Biochemist: The target is the bacterial addiction module toxin RelE: MLKNLYWIASARKDMKEMPEEVQDVFGYALHLAQCGKKHSDAKVMTGFSGAGVLEVVEDYETDTYRAVYTVKIEDAVYVLHVFKKKSKKGIATPKPDMDKIRERLKQAEEHANSLRGK

The starting nanobody is: EVQLVESGGGLVQAGDSLRLSCTASGRTLSGRNMAWFRQAPGKEREFVSVILTRFDDTDYADSVRGRFSISADSAKNTVYLQMNSLKPEDTAVYYCAVKGRGVFPGPRDPDSYDHWGQGTQVTVSS

Computed backbone of the complex, before any changes:
Amino acid sequence: MLKNLYWIASARKDMKEMPEEVQDVFGYALHLAQCGKKHSDAKVMTGFSGAGVLEVVEDYETDTYRAVYTVKIEDAVYVLHVFKKKSKKGIATPKPDMDKIRERLKQAEEHANSLRGK
Amino acid sequence: EVQLVESGGGLVQAGDSLRLSCTASGRTLSGRNMAWFRQAPGKEREFVSVILTRFDDTDYADSVRGRFSISADSAKNTVYLQMNSLKPEDTAVYYCAVKGRGVFPGPRDPDSYDHWGQGTQVTVSS
């Protein structure tokens, strides 16, 4: 049985705007997550203390794309943020993107709490 | 422009095997998700199997896992479904499907596919 997949805020719209090749890679990573597996290139993001926040990175042409999602909130996968990082050096996530990830993680936890009680 | 033609269906007995083929014309299948769905009379179309060729991975519905095997031959522009240990419950029209552009997120969802074959009948008698 596949875990449910939820899209927080604009994440689904942002994914649809990515190149198709990037969408394929991120779609595969999310499919594996729904099956209870981890994509071999998925990395745990630091600073999210046990929340199971993962990132997959895909380079396509001259740009780098990232998808950030969770796997430990209930029986669901929550896609928090999908974005393009320009090809500057450095692997750090820009502060505006980190802020979105933090805020949307709270939204995902609130959504999961609203579904509890069965 | 792109056409998918299934073949290999037929009438068999329970316990038998069949191999379905789906050949694409008008374009290559390289790098695309290729799937089999089936539809029994009076039922909705249901997922059977997918090959995620870009990622060298496959997935199966629980009802066929361990009995069916999907594979592809990109040189022949063909995807196959090997169906072993067939049961009367496997009786259906089997459809081949190819993922279109921008269809996301679920390889098991028929709405992820925009090119479909005409179907081939598989009938399994007891």

Structural biologist: Every structure and binding outcome here is predicted, not measured.

Biochemist: What does the first round, F55Y+R101N, do?

Structural biologist: Predicted affinity is lower, so the starting design remains our template. Binder Phe55 lies against target Asp24, Val25 and Tyr28; tyrosine hydrogen-bonds to Asp24 but leaves Val25. Binder Asn101 adds a hydrogen bond to target Glu20, while binder Arg54 loses one to target Glu21's backbone. The new bonds apparently don't cover the losses.

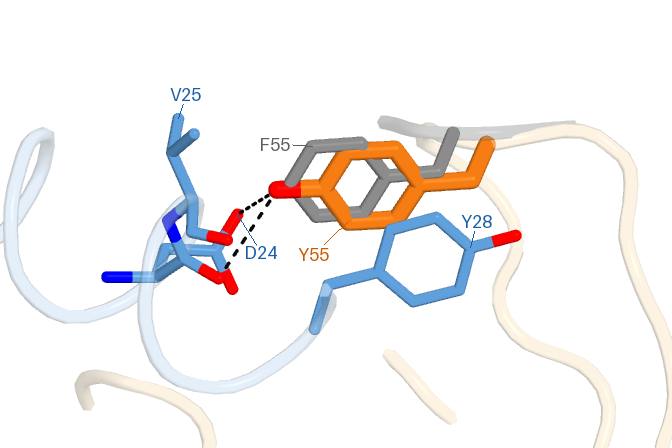
F55Y beside target Asp24, Val25 and Tyr28, with the old side chain gray, the new orange and target residues blue. Each close-up shows one of several predicted models, with close polar atoms joined by dashes; only those that persist from model to model count as bonds in the text.

Biochemist: And M34I+F55R+F104V+S112G?

Structural biologist: Predicted affinity is far lower, with no reliable placement of the binder. Its Met34 and Ser112 had no stable contacts, so I suspect the lost rings: Phe55 on target Val25 and Tyr28, or Phe104 on target Trp7 and Met15.

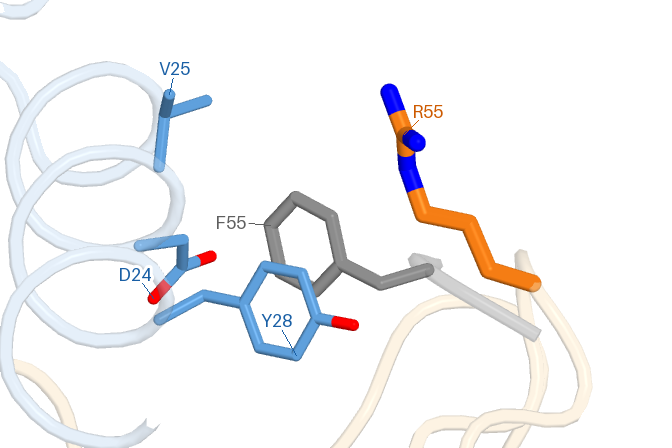
F55R, laid onto the template's pose, near target Asp24, Val25 and Tyr28.

Biochemist: What about L52V+D57S+F104I+R108G?

Structural biologist: Again predicted affinity is much lower, and the pose is uncertain. Binder Leu52 and Asp57 touched target Tyr28, and binder Arg108 reached target Leu2. Shrinking these along with Phe104 may remove too much packing at once.

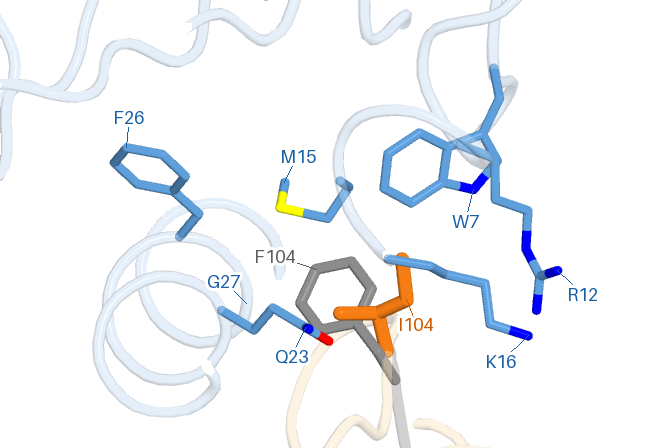
F104I among target Trp7, Met15 and Gln23.

Biochemist: How does K99P+P105G fare?

Structural biologist: It gives lower predicted affinity. Proline cannot keep binder Lys99's salt bridge to target Asp24. Binder Gly105 only grazes target Leu5 and Trp7, and neighboring Phe104 slips off Trp7. Moving a proline may also reshape this CDR3 loop.

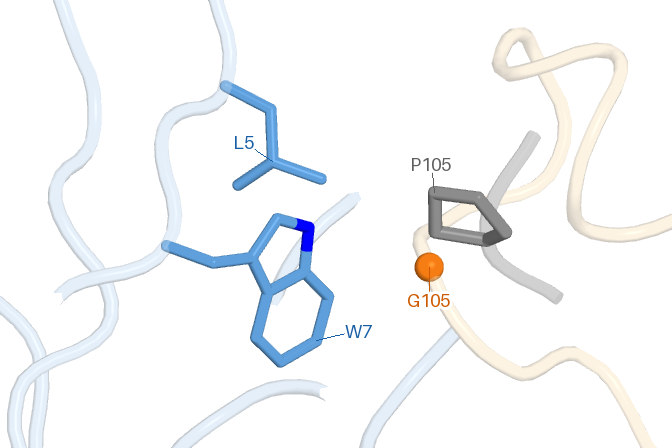
P105G next to target Leu5 and Trp7.

Biochemist: And R54Y+F55W+D59P+F104Y?

Structural biologist: Predicted affinity drops far lower, without a trustworthy pose. Tyrosine cannot replace binder Arg54's salt bridges to target Asp24 and Glu58, though the larger rings or the backbone-restricting proline could equally be responsible.

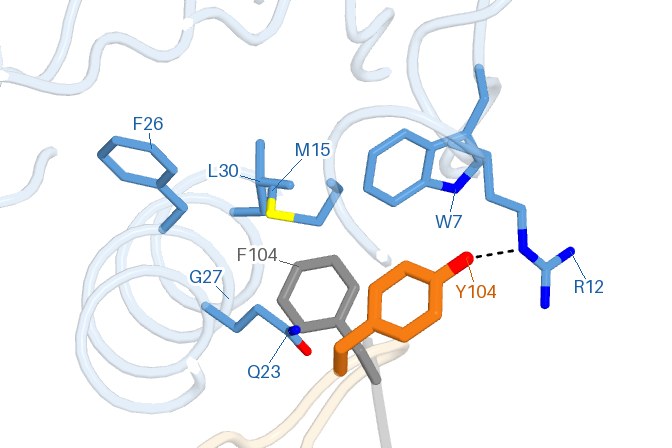
F104Y with target Trp7, Met15 and Leu30.

Biochemist: What comes of D59N+R101E?

Structural biologist: Lower predicted affinity. Binder Asn59 rests more fully on target His31, but binder Glu101 abandons target Glu20, and binder Phe55 loses target Val25. A new carboxylate may be unwelcome beside this acidic stretch of helix.

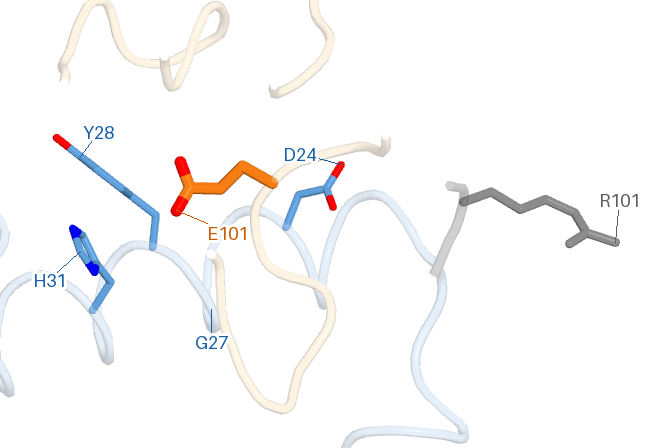
R101E, with the old binder laid onto the new pose, near target Asp24, Gly27 and Tyr28.

Biochemist: What about P105E+P107F?

Structural biologist: Predicted affinity is higher, and this becomes the template. Where binder Pro105 only brushed target Leu5, glutamate hydrogen-bonds to target Trp7 and forms a salt bridge with Arg12. Binder Phe107 keeps the contact with target His31 and also covers Gly27, whose lack of a side chain probably leaves room for a ring. Binder Arg101 now pairs with target Glu21, and the backbones of binder Gly102 and Val103 bond to target Asp24. This round cannot divide the credit.

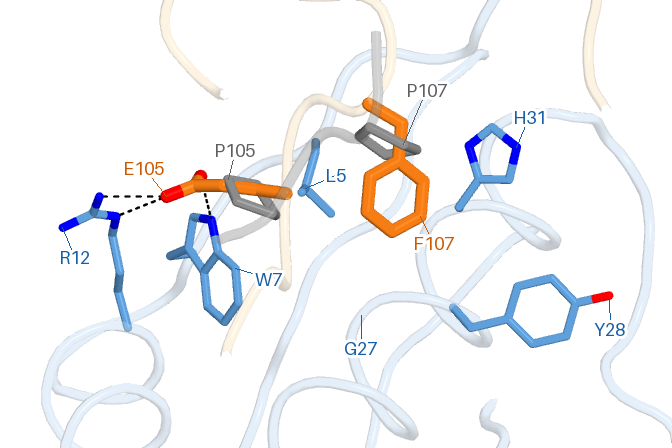
P105E+P107F facing target Trp7, Arg12, Gly27 and His31.

Biochemist: And D57W?

Structural biologist: Predicted affinity is about the same, so the template keeps Asp57. Tryptophan gives up the hydrogen bond to target Tyr28 but spreads across Tyr28, Leu32 and Lys37. With bonds also gained and lost elsewhere, the trades seem to cancel.

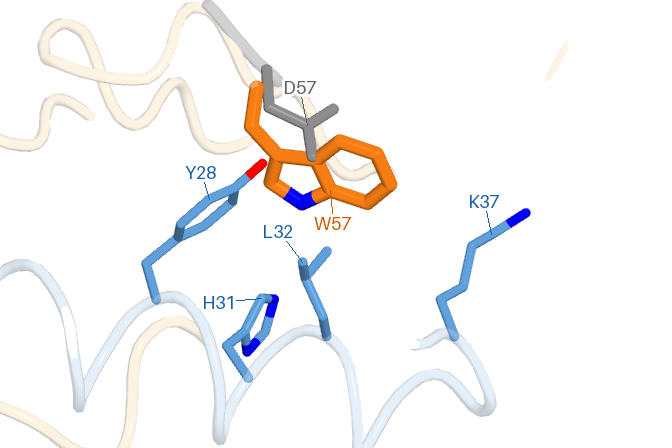
D57W beside target Tyr28, Leu32 and Lys37.

Biochemist: What does F107D do?

Structural biologist: It sends predicted affinity far lower, leaving no dependable pose. The ring covered target Gly27 and His31; a short, charged aspartate probably cannot fill that space and is costly to bury.

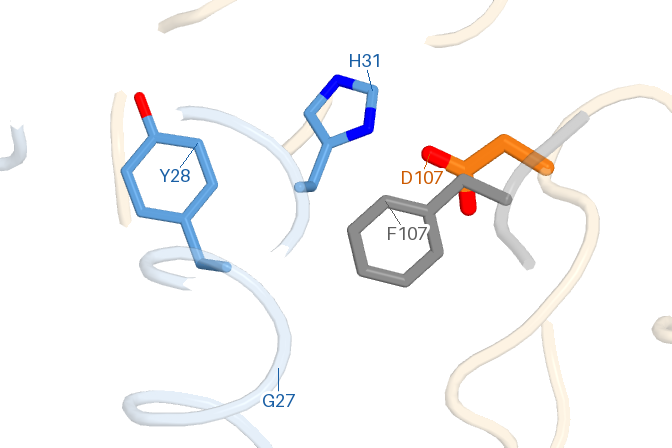
F107D near target Gly27, Tyr28 and His31.

Biochemist: How about G102S+F104H?

Structural biologist: Predicted affinity comes out lower. Binder residues 102 and 103 lose their backbone bonds to target Asp24, and residue 104 moves from target Trp7 and Met15 to Gly27 and Leu30. Losing glycine's flexibility or adding a polar ring could each displace the loop.

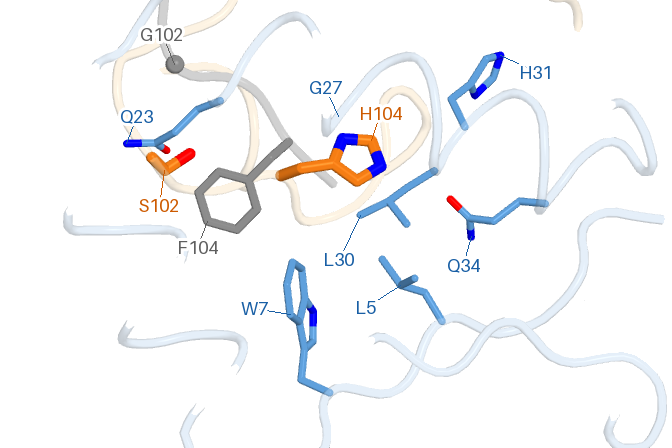
G102S+F104H with target Trp7, Gln23, Gly27 and Leu30.

Biochemist: And R54S+V103I+E105V+F107P?

Structural biologist: Far lower predicted affinity. Binder Ser54 loses the salt bridges to target Glu21 and Asp24, binder Val105 cannot bond to target Trp7 or Arg12, and proline uncovers target Gly27. Binder Ile103 meets target Lys16 and binder Lys99 pairs with Asp24, but these evidently don't compensate.

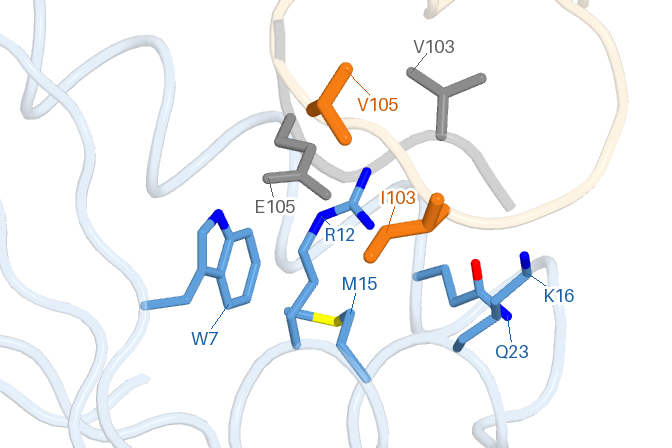
V103I+E105V, with the old binder laid onto the new pose, near target Trp7, Arg12 and Lys16.

Biochemist: What happens with M34V+E105T?

Structural biologist: Predicted affinity is lower. Binder position 34 makes no lasting contact either way, so threonine is the likelier cause: short and uncharged, it loses glutamate's bonds to target Trp7 and Arg12. The loop's backbone bonds to target Asp24 also go.

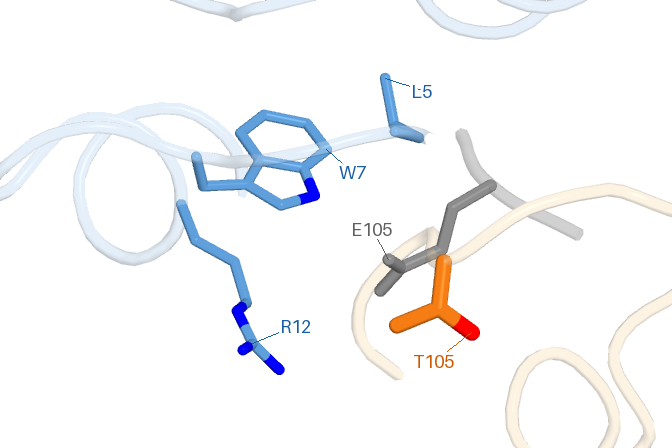
E105T beside target Leu5, Trp7 and Arg12.

Biochemist: And F104V alone?

Structural biologist: Predicted affinity is higher, and valine joins the template. It still contacts target Trp7, Met15 and Gln23. Binder Gly102 gains a backbone bond to target Lys16, and binder Asp59 a hydrogen bond to target His31, although binder Val103 releases target Asp24. The smaller hydrophobic group may let the loop settle better. Round two's loss therefore probably reflects its other changes or the earlier template.

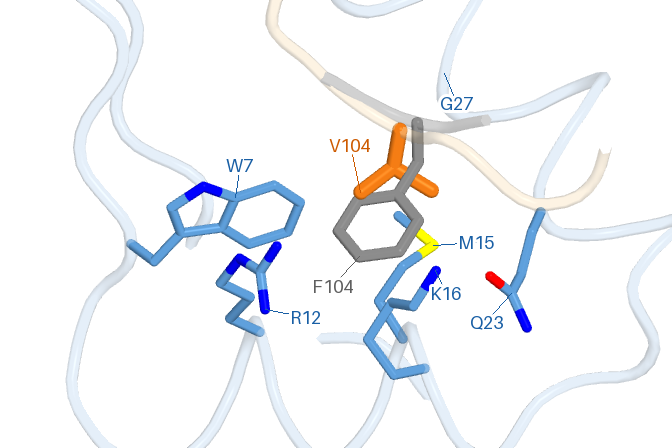
F104V among target Trp7, Met15, Lys16 and Gln23.

Biochemist: What about L52I+D57T+F107E+R108H?

Structural biologist: Predicted affinity is much lower, with no credible pose. As with F107D, an acid replaces the ring over target Gly27 and His31. That may suffice, but the other changes also alter residues touching target Tyr28 and Leu2.

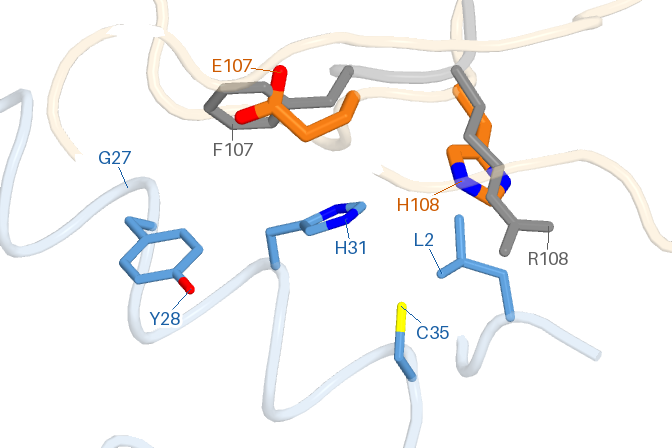
F107E+R108H near target Leu2, Gly27 and His31.

Biochemist: How does I51Y+R54E+F55G+V103S fare?

Structural biologist: It has higher predicted affinity, and all four enter the template. Binder Glu54 gives up arginine's bonds but lies along target Asp24, Val25 and Tyr28, where binder Phe55 used to sit, so glycine may be making room. Binder Tyr51 has no stable target contact, and Ser103 only skims the surface. The contacts don't really explain the gain, particularly with an acid beside Asp24.

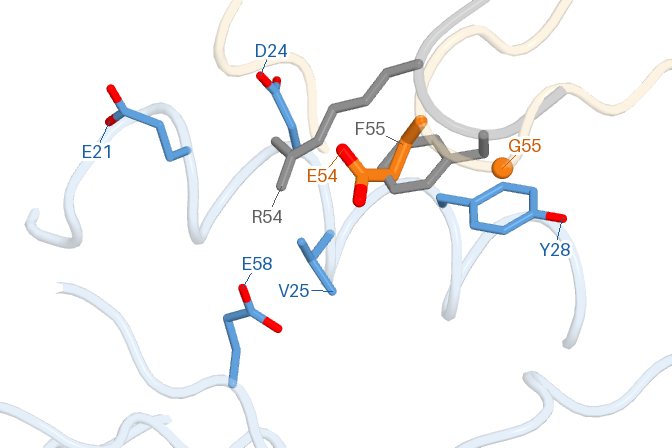
R54E+F55G beside target Glu21, Asp24, Val25 and Tyr28.

Biochemist: And L52I+R101W+G102P+R108N?

Structural biologist: Predicted affinity falls far lower, and the binder cannot be placed reliably. Tryptophan cannot keep binder Arg101's salt bridge, by now with target Asp24. Binder Gly102 bonded through its backbone to target Lys16 and Asp24, and rigid proline, lacking an amide hydrogen, probably disrupts that.

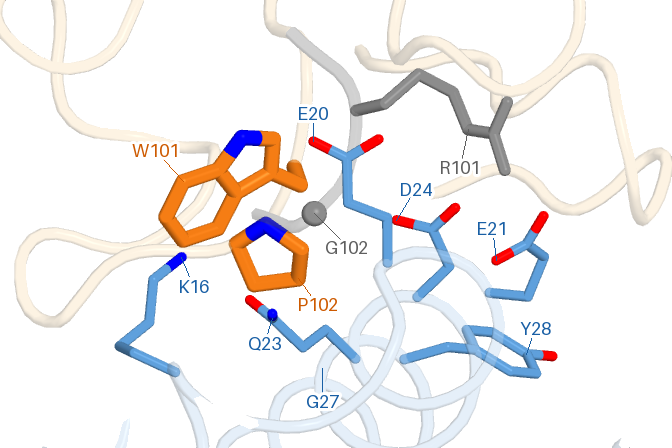
R101W+G102P, laid onto the template's pose, near target Lys16, Glu20 and Asp24.

Biochemist: What does D59I+V104S give?

Structural biologist: Much lower predicted affinity, and an unsettled pose. Isoleucine cannot reproduce binder Asp59's hydrogen bond to target His31, while serine offers little nonpolar surface to target Trp7 and Met15. Either could matter.

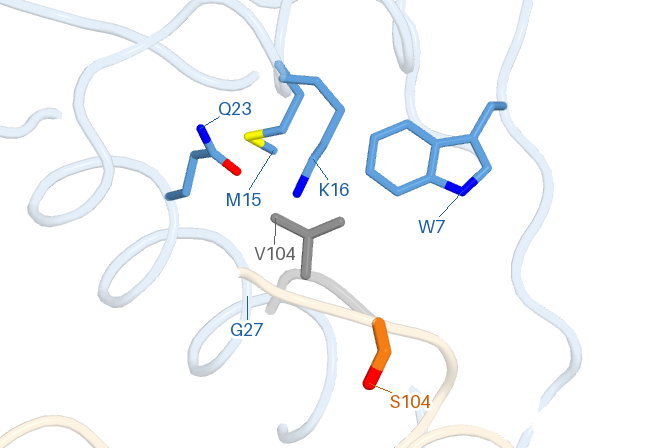
V104S, laid onto the template's pose, near target Trp7, Met15 and Gln23.

Biochemist: And D57E?

Structural biologist: Predicted affinity is lower. Glutamate reaches target Leu32 and forms a salt bridge with Lys37, but loses the hydrogen bond to target Tyr28. Tryptophan lost that bond without a net penalty, perhaps because its broad ring compensates better than a salt bridge.

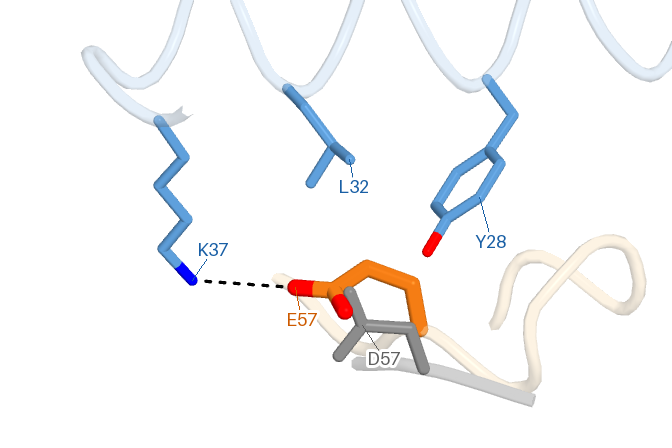
D57E beside target Tyr28, Leu32 and Lys37.

Biochemist: Which design is best overall?

Structural biologist: The template from round fifteen, whose predicted affinity is far higher than the starting design's. It carries I51Y+R54E+F55G+V103S+F104V+P105E+P107F: EVQLVESGGGLVQAGDSLRLSCTASGRTLSGRNMAWFRQAPGKEREFVSVYLTEGDDTDYADSVRGRFSISADSAKNTVYLQMNSLKPEDTAVYYCAVKGRGSVEGFRDPDSYDHWGQGTQVTVSS

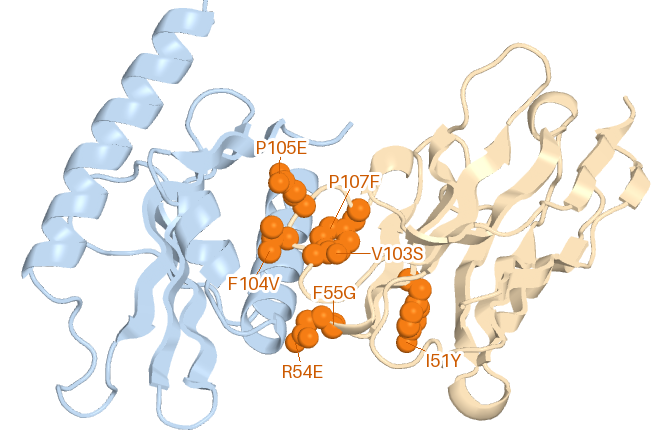
The final complex, target pale blue and binder pale orange, with side chains that differ from the start as orange spheres.

Biochemist: What does this target want from a binder?

Structural biologist: In the binder's CDR3, the predictions favor a compact hydrophobic residue at 104 against target Trp7 and Met15, glutamate at 105 for target Trp7 and Arg12, and an aromatic ring at 107 over target Gly27 and His31. Binder Arg101 and the Gly102 backbone hold target Asp24, while binder Arg108 rests on target Leu2.

In CDR2, they favor binder Leu52, Glu54 and Asp57 around target Tyr28, with glycine at 55 and binder Asp59 bonding to target His31, though most of these are judged only in combinations.

They disfavor an acid at binder position 107 and a longer acid at 57. Less certainly, since the changes come in groups, they argue against polar residues at 104, short uncharged ones at 105, and replacing binder Arg101 or Gly102.